Designing a minibinder for a Nostoc tetratricopeptide repeat protein

The target is a tetratricopeptide repeat protein, or possibly one domain of it, from an uncultured Nostoc species. Its site is mostly helical, with asparagines that can hydrogen-bond to a binder's backbone, flanked by nonpolar patches and charged residues.

Target sequence: LGENHLDVATSLNNLAQLYESTERYSKAEPLYQQALEVSKRLLGDNHPDVAISLNNLAALYRKTRRYRKAKPLFEQALKICEQTLGVSHPTTMTIRANYANFLTEAYH

The starting minibinder, 69 residues long: MRRRRRVIYYIVSYYDPRTGKTDILLLRLDDGFVLFINRVEVPRSEAPESFLEKIRAMLEFVREVRRAA

At the start, the binder's third strand lies along target N13, N55, N56 and N98, with F33, L35 and F36 resting against the helices. All structures and binding outcomes here are computed predictions, and none comes from an experiment.

Each mutant is compared with the reference, the best design so far, and its mutations carry forward only if it becomes the new reference. Residues belong to the binder unless marked as the target's.

1. Problem: What does L35F+A69Q do to the starting design? Solution: It is predicted to bind better and becomes the reference. F35 keeps leucine's contacts with target Q17 and A59 and adds target E20, Y32 and N56, suggesting that the ring fills this space more fully. The terminal Q69 hydrogen-bonds to target S21, so either mutation could contribute.

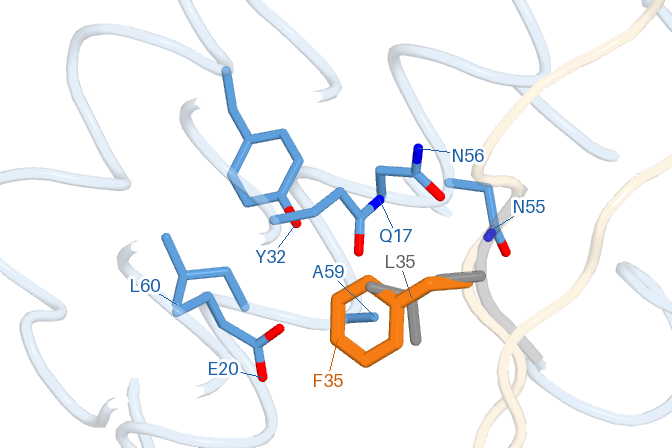
L35F near target Q17, Y32 and A59, with the old side chain gray, the new one orange and target residues blue. Here and below, any dashes link polar atoms that lie close in one sampled model; the discussion ignores those that don't recur across predictions.

2. Problem: How does V7I+F35A+F36I fare? Solution: This mutant is predicted to bind worse. A35 only grazes the surface the ring covered, and I36 loses contact with target N55 and T91 and backbone hydrogen bonds to target N13 and Q17. Loop position 7 makes no lasting contact either way. Shrinking both neighbors probably sacrifices too much packing.

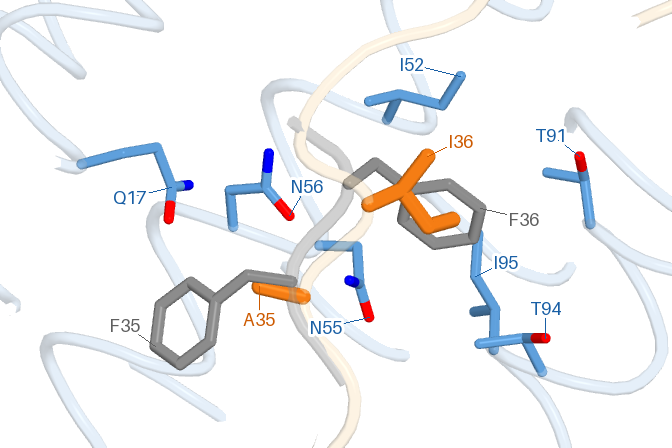
F35A+F36I beside target Q17, I52, N56 and I95.

3. Problem: What follows from R18K+F33L+F35L? Solution: Binding is predicted to weaken. L33 no longer reaches target F74, N101 or F102, and L35 gives up the ring's extra contacts. Loop residue 18 had little contact to lose, so the missing rings are the likelier cause.

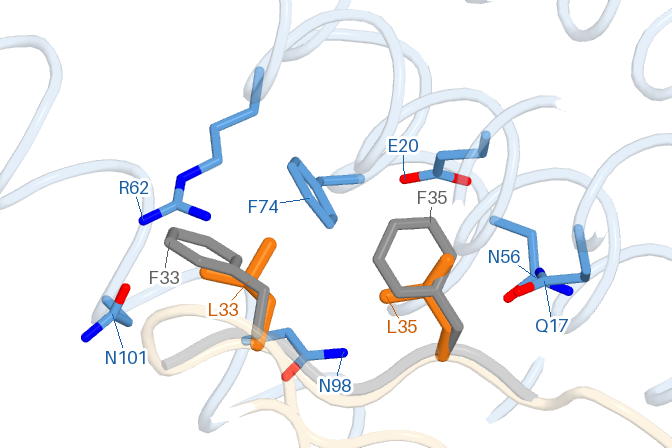
F33L+F35L among target Q17, R62, F74 and N98.

4. Problem: What about L25I+L27F+F36I? Solution: The combination is predicted to strengthen binding and becomes the reference. On the second strand, I25 settles against target P90 and F27 against target P90 and T94, where the leucines made little or no contact. R18 also engages target T84 and L85. I36 touches less than phenylalanine did but retains target I52 and I95. No single mutation can take the credit.

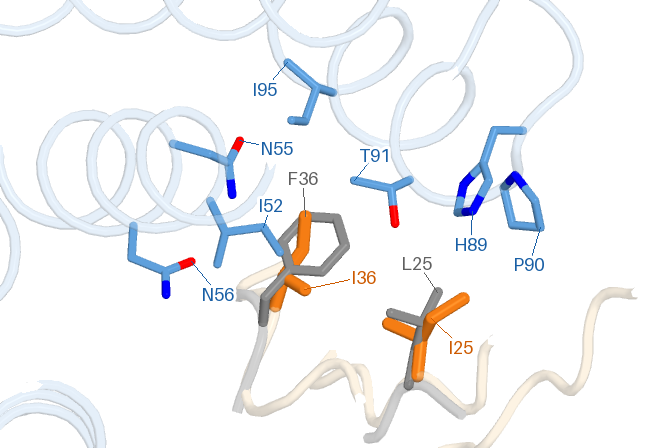
L25I+F36I with target I52, P90 and I95.

5. Problem: Does R5K+V34T change anything? Solution: Predicted binding stays about the same. The loop mutation removes R5's close approach to the like-charged target K63, without evident benefit. Threonine, branched like valine, preserves packing against target T94 and backbone hydrogen bonds to target N55 and N98.

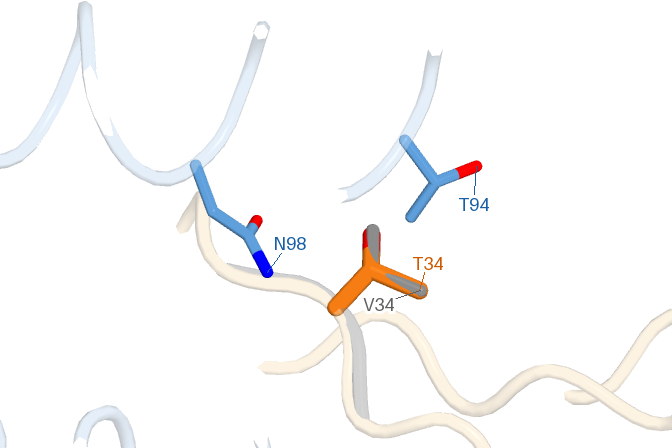
V34T beside target T94 and N98.

6. Problem: What is the effect of I25N+F33T? Solution: The pair is predicted to weaken binding. N25 trades packing against target P90 for a hydrogen bond to target T91. T33 hydrogen-bonds to target R62 but loses the aromatic target residues F74 and F102. The new polar contacts apparently cannot replace the lost packing.

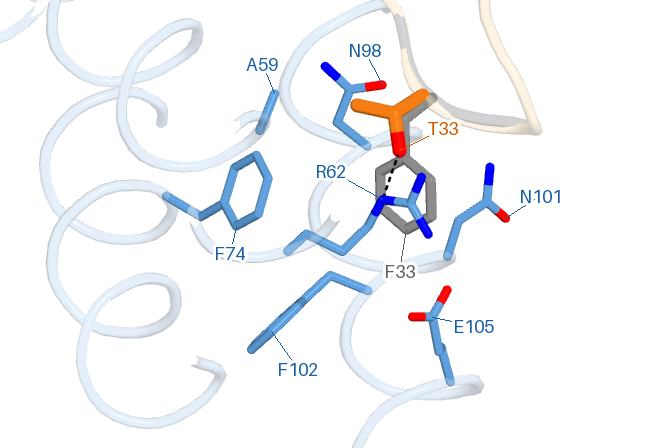
F33T near target R62, F74 and F102.

7. Problem: How does R28L+V34G compare? Solution: It is predicted to bind worse. On the second strand, leucine forfeits arginine's hydrogen bonds to target Q17 and salt bridge with target E20. G34 keeps the backbone bonds but has no side chain to lay against target T94, and may loosen the strand.

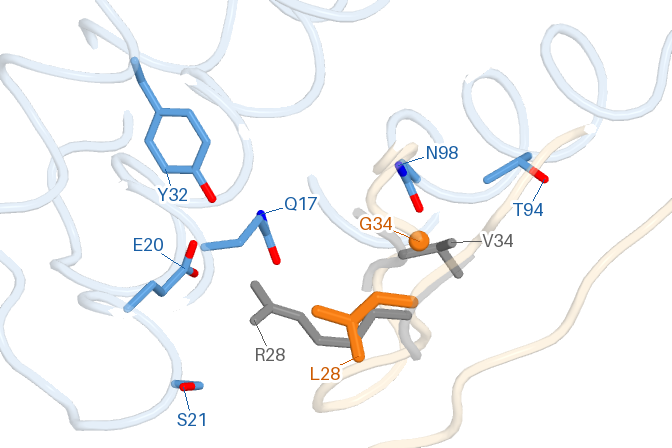
R28L+V34G with target Q17, E20 and T94.

8. Problem: What happens with R18E+F35M? Solution: Weaker binding is predicted. E18 loses arginine's hydrogen bonds to the backbone of target T84 and L85, as expected of a side chain that normally cannot donate them. Flexible M35 retains target Y32, N56 and A59 but misses target Q17, E20 and K63.

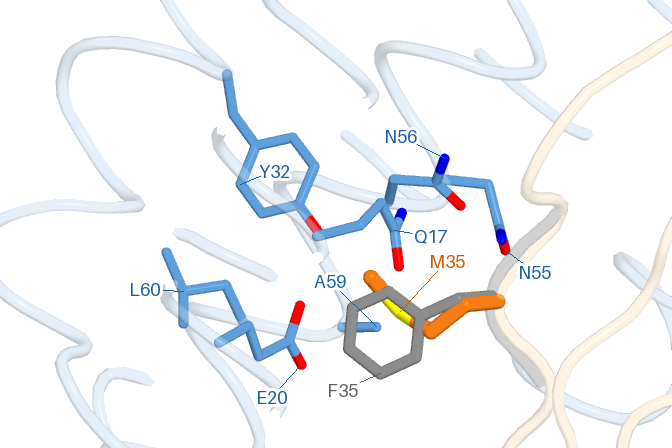
F35M amid target Q17, E20, Y32 and A59.

9. Problem: Where does F35Y+A68S lead? Solution: The mutant is predicted to bind about as well as the reference. Tyrosine keeps much of the ring's packing and hydrogen-bonds to target E20, perhaps offsetting lost contact with target Y32 and K63. Helix position 68 only brushes the target with either residue.

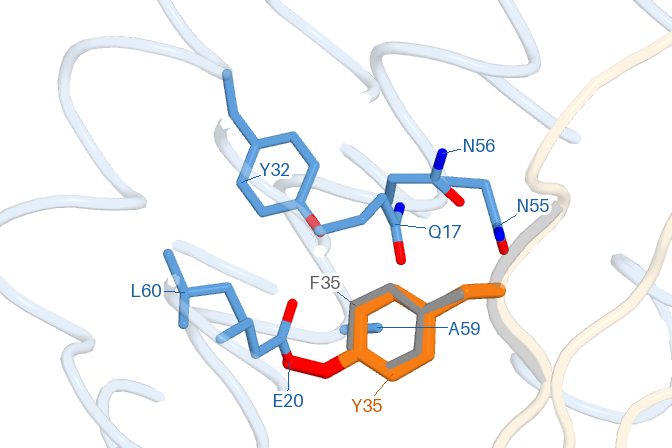
F35Y near target E20, Y32 and N56.

10. Problem: What does R2Y+F35L bring? Solution: It is predicted to weaken binding. Of the ring's partners, L35 keeps only target N56, and R28 loses a hydrogen bond to target Q17. Loop position 2 was scarcely involved, which points toward position 35 as the cause.

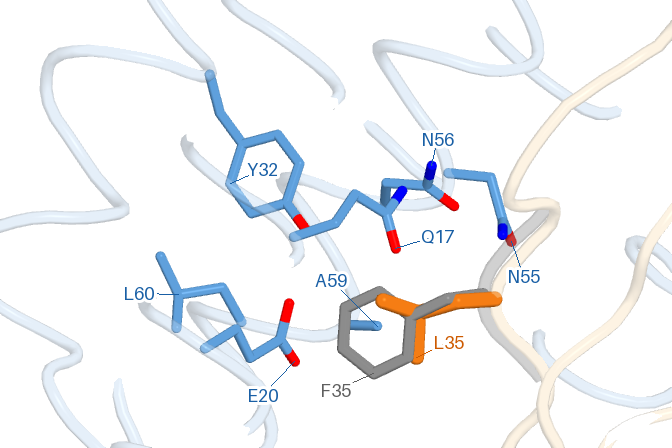
F35L beside target Q17, N56 and A59.

11. Problem: How does V34S+I36F turn out? Solution: This pair is predicted to bind worse. F36 regains its wider packing and backbone bonds, while S34 loses contact with target T94 and R18 partly disengages. Those losses may outweigh the gains, or phenylalanine may suit this reference less well.

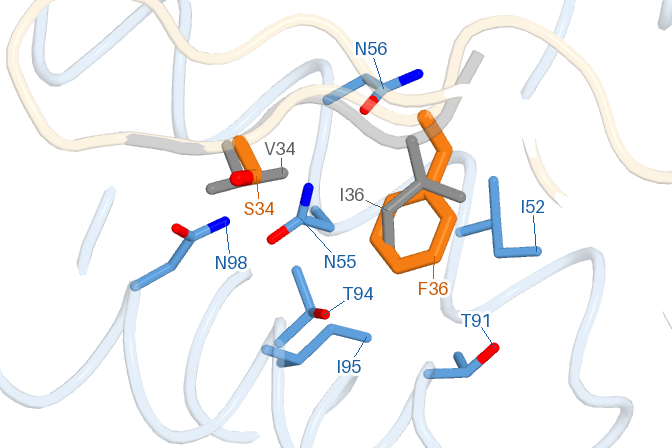
V34S+I36F with target I52, T94 and I95.

12. Problem: What comes of V12I+D23L? Solution: Binding is predicted to weaken. On the first strand, I12 meets target P90 as valine did. On the second, L23 cannot form aspartate's hydrogen bond to target H89, and F27 slips off target P90. Both losses plausibly loosen the hold on this target loop.

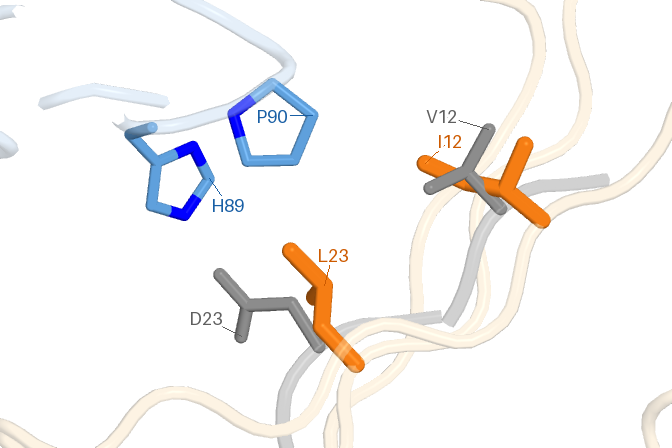
V12I+D23L beside target H89 and P90.

13. Problem: Does V34T+F51K shift the prediction? Solution: Predicted binding is essentially unchanged. T34 again preserves valine's contacts, and helix position 51 has no stable contact with the target before or after.

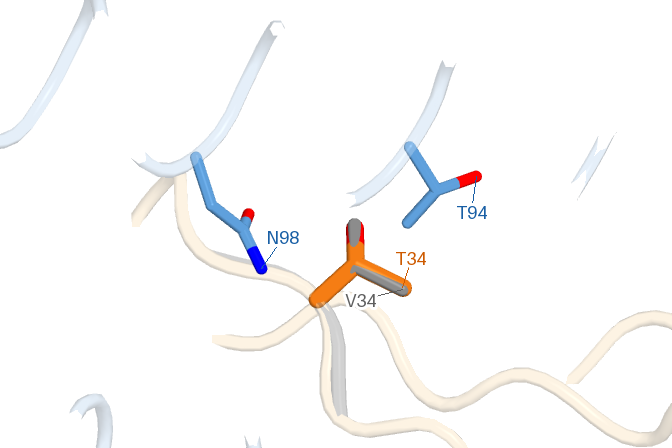
V34T with target T94 and N98.

14. Problem: And D16H+S50V+F61Y? Solution: Binding is predicted to stay roughly level. H16, on the first strand, now meets target L85. In the helix, Y61 adds a hydrogen bond to the backbone of target N14, while position 50 remains uninvolved. R18 lets go of target L85, possibly canceling the gains.

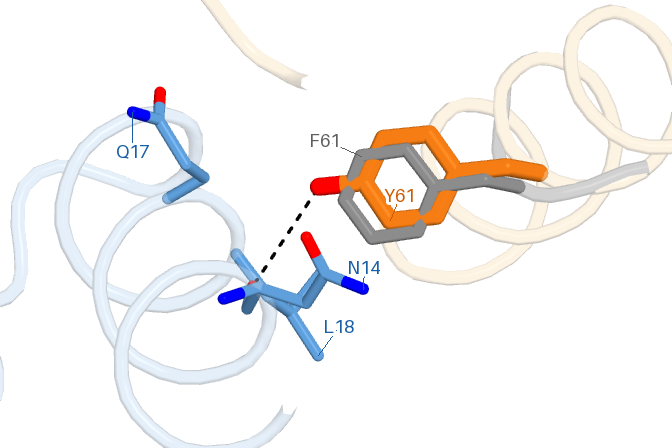
F61Y near target N14, Q17 and L18.

15. Problem: What results from V12R+I36T? Solution: The mutant is predicted to bind far worse. R12 hardly reaches target P90, and T36 keeps target I52 and its backbone bond but loses target I95. Putting charged or polar groups against these nonpolar surfaces probably costs more than the modest contact changes suggest.

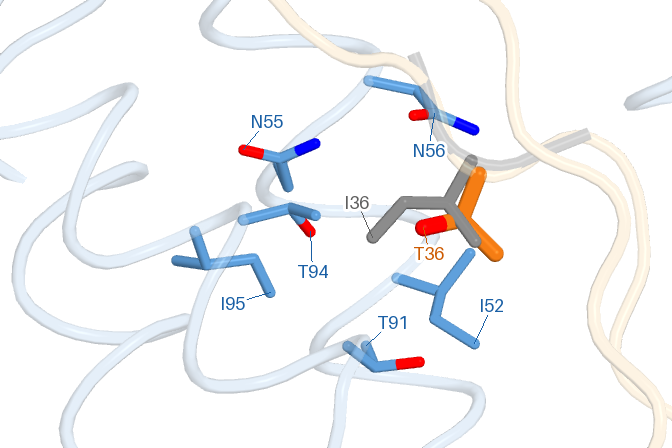
I36T among target I52, N56 and I95.

16. Problem: How does D23T+D30Y+A68Q perform? Solution: It is predicted to bind worse. T23 drops the hydrogen bond to target H89, and Y30, also on the second strand, gives up the salt bridge with target K63. New packing between Q68 and target L18 seems insufficient to compensate.

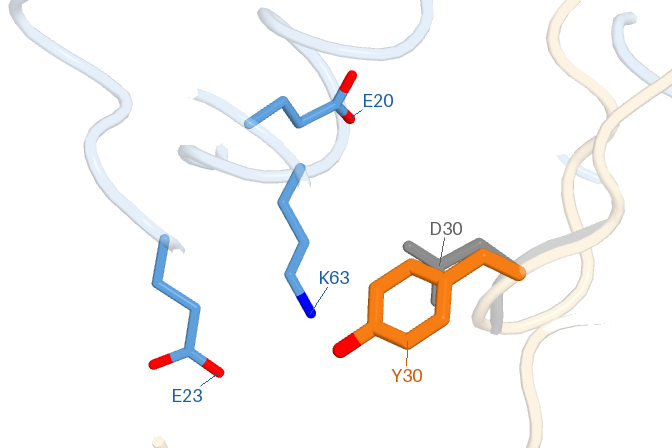
D30Y near target E20, E23 and K63.

17. Problem: What does I25P+V34I do? Solution: It is predicted to weaken binding sharply. The binder cannot be placed reliably, so contacts offer no explanation. Proline lacks a backbone NH and may disrupt the second strand, though a role for I34 cannot be excluded.

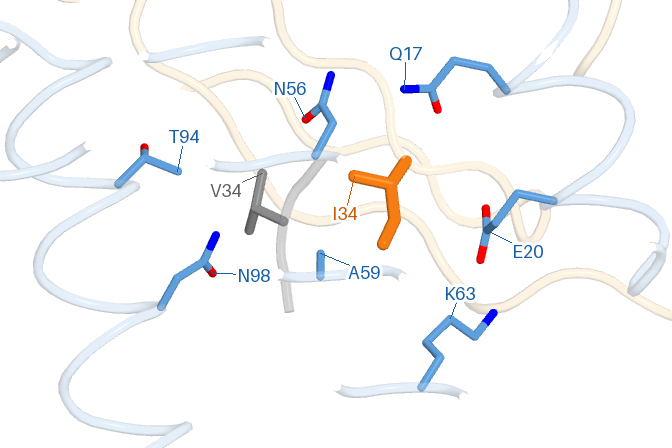
V34I, overlaid on the reference pose, near target T94 and N98.

The best design overall is mutant 4, which carries L25I+L27F+L35F+F36I+A69Q and is predicted to bind far better than the start, with a confidently modelled interface.

Final sequence: MRRRRRVIYYIVSYYDPRTGKTDIILFRLDDGFVFIINRVEVPRSEAPESFLEKIRAMLEFVREVRRAQ

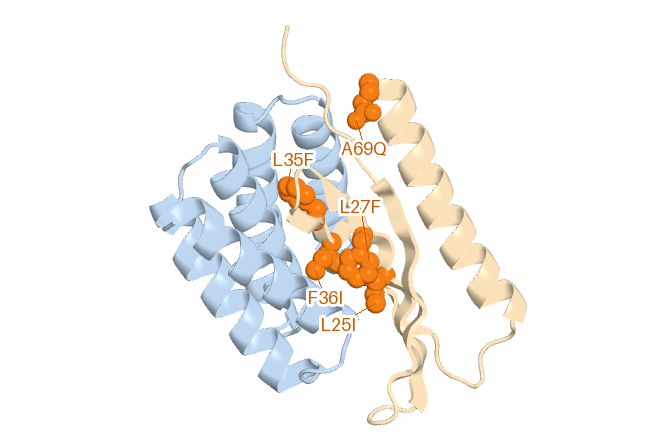
The final complex, with the target pale blue, the binder pale orange and side chains that differ from the start as orange spheres.

What does this target want? Because the mutations came in groups, preferences at single positions are inferences. The predictions favor a strand whose backbone bonds to the target's asparagines, carrying phenylalanine at 33, valine or threonine at 34, phenylalanine or tyrosine at 35, and a nonpolar residue at 36, isoleucine in the best design. Around it, they favor nonpolar side chains at 12, 25 and 27 against target P90. They also favor keeping the polar links: R18 to the backbone of target T84 and L85, D23 to target H89, R28 to target Q17 and E20, and D30 to target K63.

The changes to avoid are those that accompany weaker predicted binding: removing the ring at 33 or 35, shrinking 34 to glycine or serine, putting polar or charged residues at 12, 25 or 36, and placing proline in the second strand.